Target, a YdhG-like domain-containing protein from Hyphomicrobiales: MTDGKLADIDRYIASFPPDAAFILERLRETVHAAAPGITESFKYDMPVFLWGDSHVFYVGGWKKHVGLYPVYPQAPDLEAELAPLRAGKDTVRLVYSKPIPYPLVTRLVKARIKELKARR

Starting nanobody, numbered sequentially rather than by an antibody scheme: QVQLQESGGGLVQAGGSLRLSCAASERIDSFLAIGWFRQGPGKEREFAAAINNLLDRTYYADSVKGRFTISRDNDKNTVYLQMNSLKPDDTAVYYCAAQKGRPVDEVDEAEAYDYWGQGTQVTVSS

Predicted complex (target, then binder):
């Protein structure tokens, strides 16, 4: 059965030019591959990935980049890798015209879930 | 059909306080950001304060920091701007504005906001 929230995310991705839509779909796949139990929702007119009732991060497609929100401050070594991609304290920006670091996204998802588990 | 309606403006003496309200036709937490801009006589519209609901953060222009406080009441679909220690330079039309699909790091840029109220006049006398 098709989930209405999945239909919203499919329409969202399809609304972008092919290069951006491809990256958004690859990011979606990367997030789901990073951990079991991740679900999708739609809020603020953009996709959000959830683990239980908690957000992993939102994904926003823009003219020249994808934004990930929030990506909270990380441990020093991971934060050093994020530094060239930071657009603010809690924002990561992935520019379409540059190689997308899918392995780094996997690490961000895993780090967020580790944080969420620690709060339980 | 998003509608925003400001209220609470008026005339006040320097050093006084006012509380502005912005009633929204939708839930406040359905907007990525909502906030206040102002336009003084002969000036360009400028940012005053905003809430980013995604990041759960408030932002203030340097000219109002420490004197203005933005807050929200989700049950009443209303955002407030408490303005203390008012100065004649705070005289302006104050506009409520909201956005849904802009990058979160542009909360202080008027071009990022899709929905605007009609404005409420605040006049601060010396």
């Amino acid at each position: 059965m098709t989930d209405g929230k999945l239909a919203d995310i499919d329409r969202y991705i399809a609304s972008f030019p092919p290069d951006a839509a491809f990256i958004l779909e690859r990011l979606r796949e990367t997030v789901h591959a990073a951990a079991p139990g991740i679900t999708e929702s739609f809020k603020y007119d953009m996709p959000v990935f959830l683990w239980g009732d908690s957000h992993v991060f939102y994904v926003g497609g823009w003219k020249k980049h994808v934004g990930l929100y929030p990506v909270y401050p990380q441990a020093p070594d991971l934060e050093a890798e994020l530094a060239p991609l930071r657009a603010g304290k809690d924002t990561v920006r992935l520019v379409y015209s540059k190689p997308i670091p899918y392995p780094l996204v996997t690490r961000l998802v895993k780090a967020r879930i580790k944080e969420l588990k620690a709060r339980r | 059909q998003v509608q925003l309606q400001e209220s609470g403006g008026g005339l006040v003496q320097a050093g006084g306080s006012l509380r502005l309200s912005c009633a929204a036709s939708e839930r406040i937490d359905s907007f990525l950001a909502i906030g206040w801009f102002r336009q003084g006589p002969g000036k360009e519209r400028e940012f005053a304060a905003a809430i980013n609901n995604l990041l759960d953060r408030t932002y203030y222009a340097d000219s109002v920091k420490g004197r203005f406080t933005i807050s929200r009441d989700n049950d009443k679909n209303t955002v407030y701007l408490q303005m203390n220690s008012l100065k004649p330079d705070d005289t302006a039309v104050y506009y409520c504005a909201a956005q849904k699909g802009r990058p979160v790091d542009e909360v202080d840029e008027a071009e990022a906001y899709d929905y605007w109220g009609q404005g409420t006049q605040v006049t601060v006398s010396s």

All structures and binding outcomes were computed predictions, not measurements.

## Step 1: K100R+D105E+A110P

K100R+D105E+A110P, all in CDR3, was predicted to bind better than the start and became the incumbent. D105 had formed a salt bridge with target R93. The longer glutamate kept it, hydrogen-bonded to target Y69 and lay against Y69, T91 and R93. R100 rested on target D45 as the lysine had, while position 110 stayed out of regular contact. Binder D29 also gained a backbone hydrogen bond to target Y44. The contacts pointed toward E105, but this step isolated no single mutation.

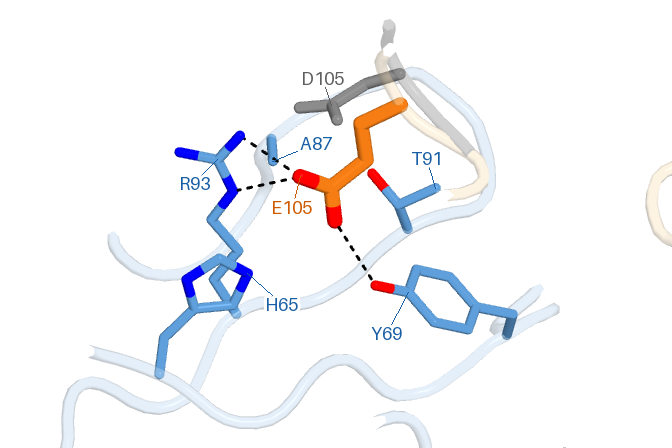
D105E, with the old side chain in gray, the new one in orange and target H65, Y69, T91 and R93 in blue. Throughout, dashed lines are the polar contacts of just the one model drawn; only those that persist from model to model count as bonds in the text.

## Step 2: P103G

Upon P103G, the complex was predicted to form more readily, and the mutation was kept. The proline had leaned on target W62. Glycine made no lasting contact, but neighboring binder V104 now settled against target M46 and W62. Removing the rigid ring may have let CDR3 seat that valine better.

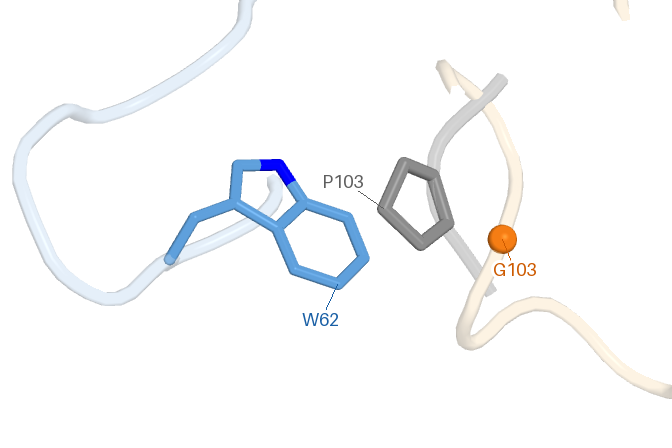
P103G beside target W62.

## Step 3: E105D

Predicted binding strength for E105D was lower than for the incumbent. Aspartate retained the salt bridge to target R93 but traded hydrogen bonds with H65 and Y69 for one with T91. Binder E106 gained a bridge to R93, while V104 left target M46 and W62. Charge alone apparently was not enough without glutamate's extra reach, and E105 stayed.

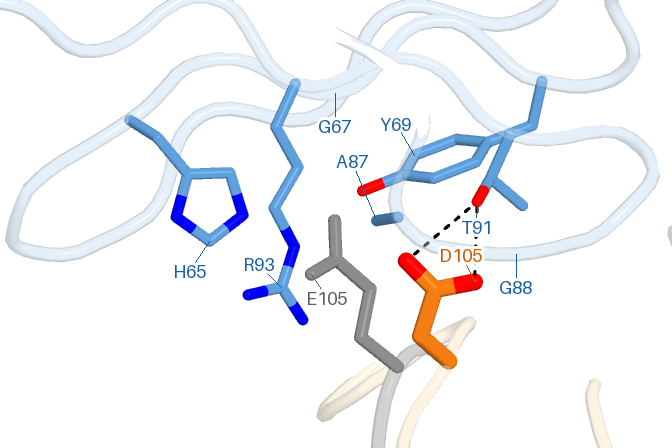
E105D among target H65, Y69, T91 and R93.

## Step 4: G101T

G101T was, by prediction, a much worse binder. This CDR3 glycine had only grazed target Y44, D45, M46 and W62, whereas threonine pressed against Y44 and D45. The added contact did not explain the loss; a branched side chain may have strained the loop.

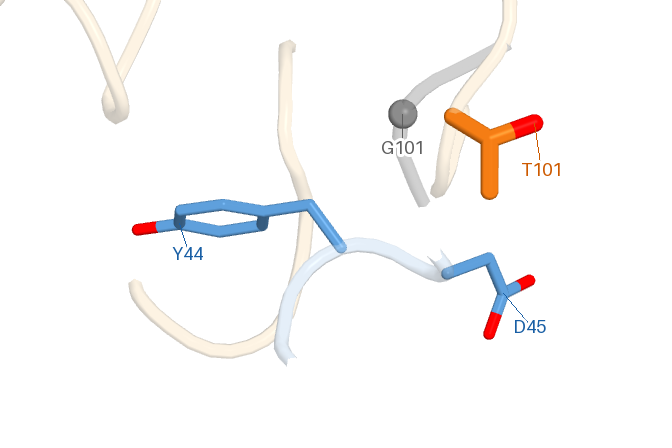
G101T next to target Y44 and D45.

## Step 5: F31L

Upon F31L in CDR1, the modelled complex formed less readily. Both side chains merely brushed target Y44. The differences lay in CDR3, where E105 gained contact with target W62 and V104 lost M46 and W62, suggesting an indirect effect.

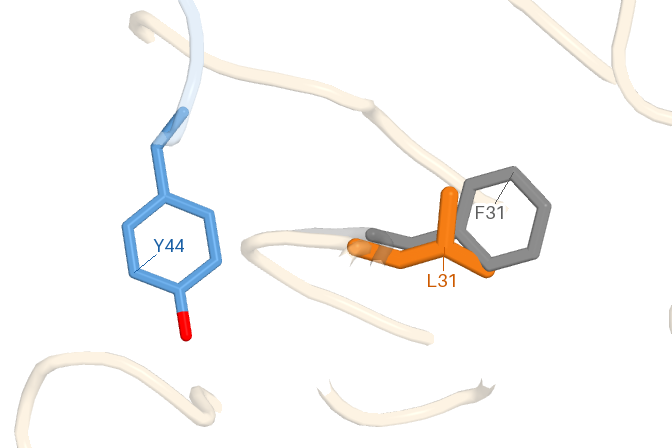
F31L near target Y44.

## Step 6: L55E

Computed binding strength for L55E fell far below the incumbent's. The CDR2 leucine had covered target P70; glutamate hydrogen-bonded to target Y72 instead. CDR3 gained polar contacts, but binder D29 lost its bond to target Y44, and L54 and V104 each lost some packing. A charged group was probably a poor replacement for a nonpolar one beside the proline ring.

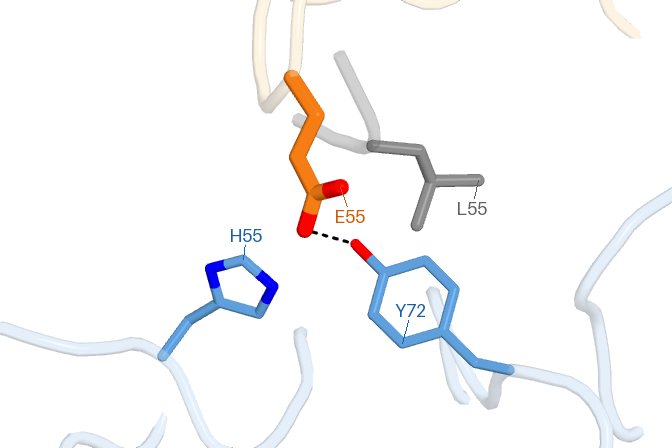
L55E with target H55 and Y72, the old binder laid onto the new pose.

## Step 7: R102F

R102F in CDR3 was probably a worse binder, according to the prediction. Arginine had scarcely reached target W62, and phenylalanine did no more, gaining no aromatic stacking. The contacts left this decline unexplained.

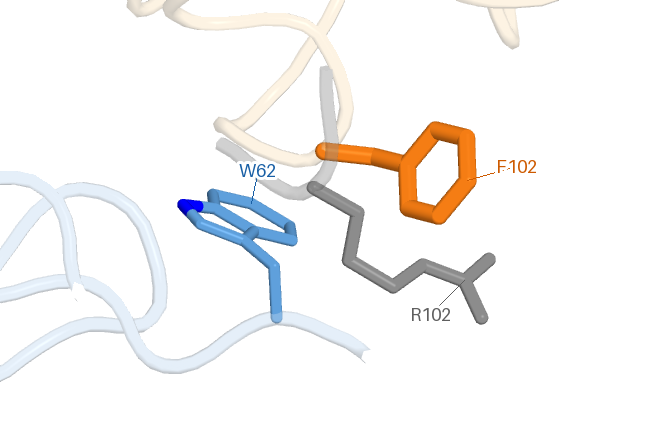
R102F beside target W62.

## Step 8: R102G

Upon R102G, the complex was expected to form more readily, and this variant became the incumbent. In place of arginine's glancing contact with target W62, glycine made a hydrogen bond from its main chain to that of target Y44. Binder E105 and E106 came to rest on W62 as V104 left it, and L54 lost target M46. Glycine plausibly allowed a backbone shape that neither arginine nor phenylalanine favored.

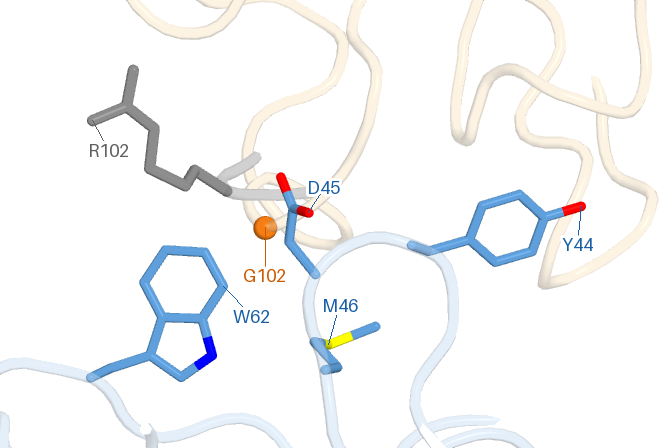
R102G with target Y44, D45, M46 and W62.

## Step 9: G101M+G102R+G103P

Predicted binding for G101M+G102R+G103P was far weaker than for the incumbent. P103 regained target W62, but M101 and R102 only skimmed the surface. The main-chain bond from position 102 to target Y44 disappeared, as did binder E105's contacts with W62. Replacing all three glycines probably restricted the loop, though their shares could not be separated.

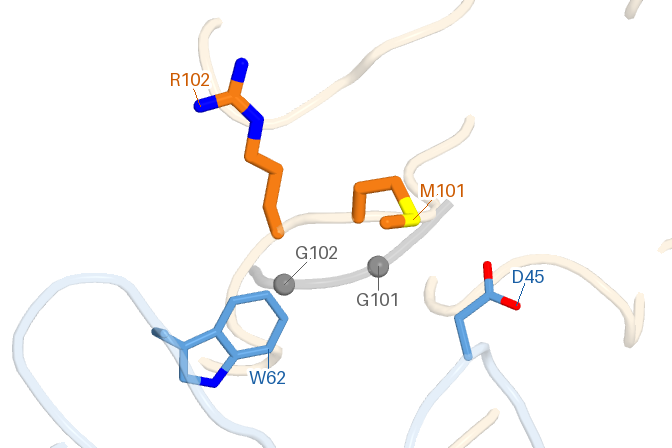
G102R and G101M with target D45 and W62, the old binder laid onto the new pose.

## Step 10: G102R+G103N+E105D

G102R+G103N+E105D was computed to be a worse binder. R102 gave up the backbone bond to target Y44, and N103 hardly met target W62. D105 lost glutamate's hydrogen bonds to target W62, H65 and Y69, along with the R93 salt bridge. This agreed with the single mutations at 102 and 105, while the effect of N103 remained unknown.

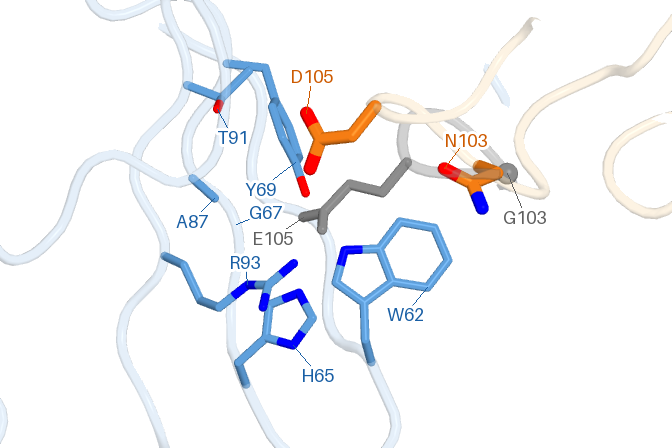
E105D and G103N among target W62, H65, Y69 and R93.

## Step 11: F31L

Upon F31L, now in the G102 background, the modelled complex formed about as readily as the incumbent's. Either residue again lay at the fringe of target Y44, but this time nothing shifted elsewhere. The cost of leucine therefore seemed to depend on the state of CDR3. F31 was retained.

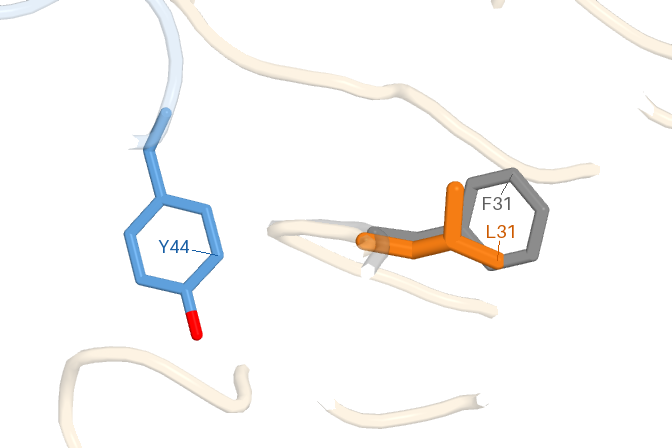
F31L alongside target Y44.

## Step 12: L55F+G103Y+E106S

Expected binding strength for L55F+G103Y+E106S was below the incumbent's. F55 kept target P70 and spread onto Y69 and D90. Y103, despite its size, stayed marginal to target W62, and S106 dropped the contact that glutamate had made there. A broader CDR2 footprint did not yield a net gain, and no one mutation could be blamed.

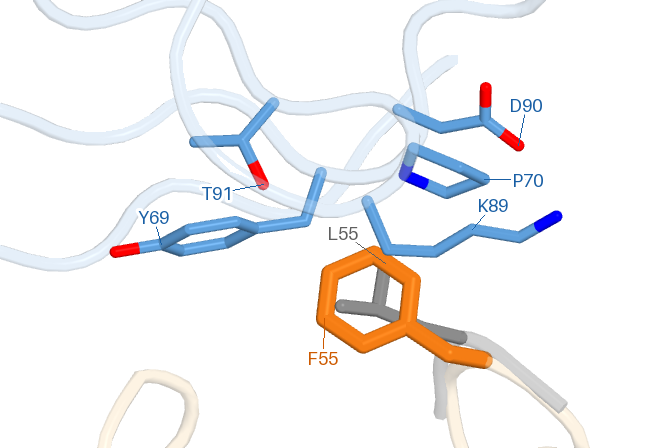
L55F with target Y69, P70, K89, D90 and T91.

## Step 13: E105Y

E105Y came out of the prediction as a much worse binder. Tyrosine lay against target Y69 and T91 but reproduced neither the hydrogen bonds to W62, H65 and Y69 nor the salt bridge to R93. Binder E106 also lost W62. This cluster of hydrogen-bond donors and positive charge seemed to suit a carboxylate far better than a neutral ring.

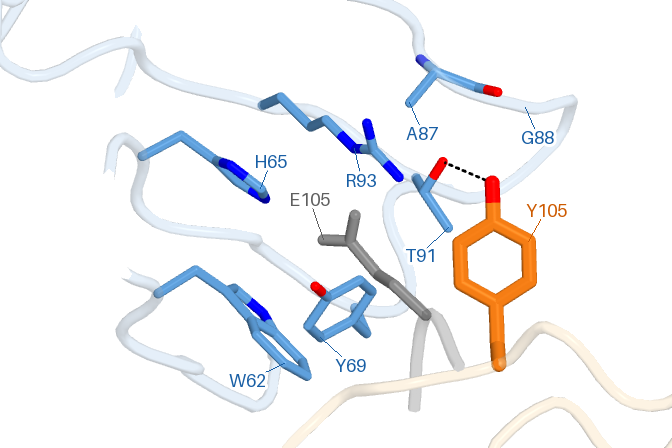
E105Y among target W62, H65, Y69, T91 and R93.

## Step 14: G101T

Upon G101T, repeated with G102 present, the complex was predicted to form far less readily. Threonine firmed up glycine's faint contact with target D45. Although some contacts appeared elsewhere, binder G102 lost its bond to target Y44, V104 left target M46, and E105 lost its bond to target W62. A second adjacent glycine evidently did not make threonine tolerable.

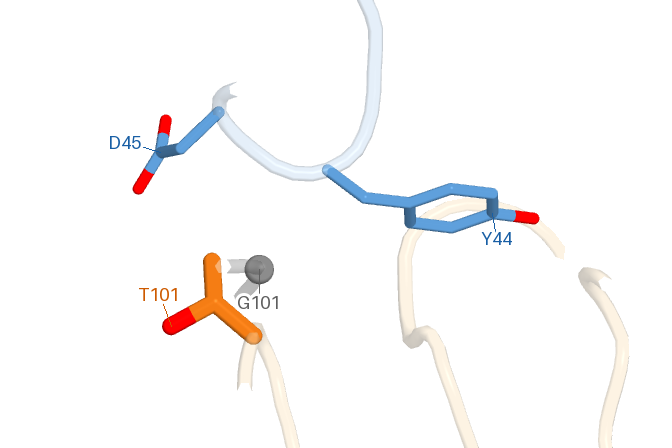
G101T beside target Y44 and D45.

## Step 15: G101P

Modelled binding strength for G101P was far lower than for the incumbent. Proline pressed on target Y44, D45 and W62, and binder N53 also engaged Y44. However, the backbone bonds from binder D29 and G102 to Y44 were lost. As with threonine, filling this position appeared to disturb a fit that glycine permitted.

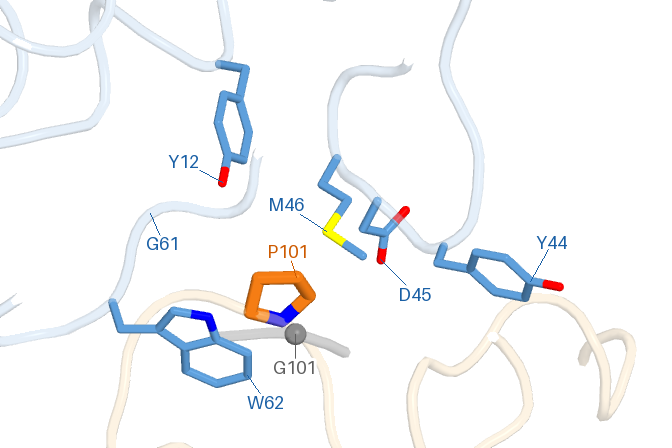
G101P with target Y44, D45, M46 and W62, the old binder laid onto the new pose.

## Step 16: L55Y

L55Y was probably a much worse binder, as computed. Tyrosine abandoned target P70 to lie on D90 and hydrogen-bond to T91. Binder E105 lost its bonds to target W62 and H65, and V104 lost target M46. As with L55E, a new polar contact seemingly could not repay leaving P70 and unsettling other contacts.

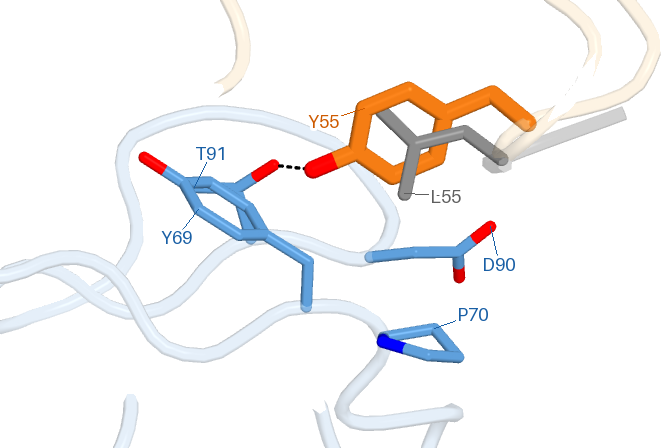
L55Y with target Y69, P70, D90 and T91.

## Final design

The best design was the incumbent from step 8, carrying K100R+R102G+P103G+D105E+A110P. It was predicted to bind far better than the start, with a confidently modelled interface.

Final sequence: QVQLQESGGGLVQAGGSLRLSCAASERIDSFLAIGWFRQGPGKEREFAAAINNLLDRTYYADSVKGRFTISRDNDKNTVYLQMNSLKPDDTAVYYCAAQRGGGVEEVDEPEAYDYWGQGTQVTVSS

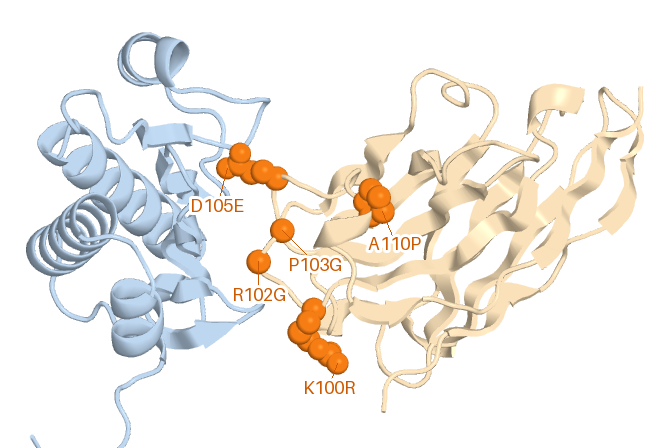
The whole final complex, with the target in pale blue, the binder in pale orange and side chains that differ from the start as orange spheres.

The predictions favored glutamate at binder position 105, long enough to join target W62, H65 and Y69 while pairing with R93. They also favored glycines at 101 to 103, with the G102 backbone bonded to target Y44, followed by nonpolar V104 on target M46 and Y69 and by E106 on W62. R100 and P110 were carried along without separate tests.

In CDR2, the predictions preferred leucine at 55, against target P70. Several binder residues were never varied but completed the interface: L32 and the D29 backbone at target Y44, L54 at target Y44, Y58 and Y69, and R57 at target K89 and D90.

They disfavored replacing G101, bulky residues at 102, proline at 103, glutamate or tyrosine at 55, and aspartate or tyrosine at 105. Overall, this target seemed to want a pliable CDR3 backbone, one far-reaching acidic side chain and aliphatic packing nearby.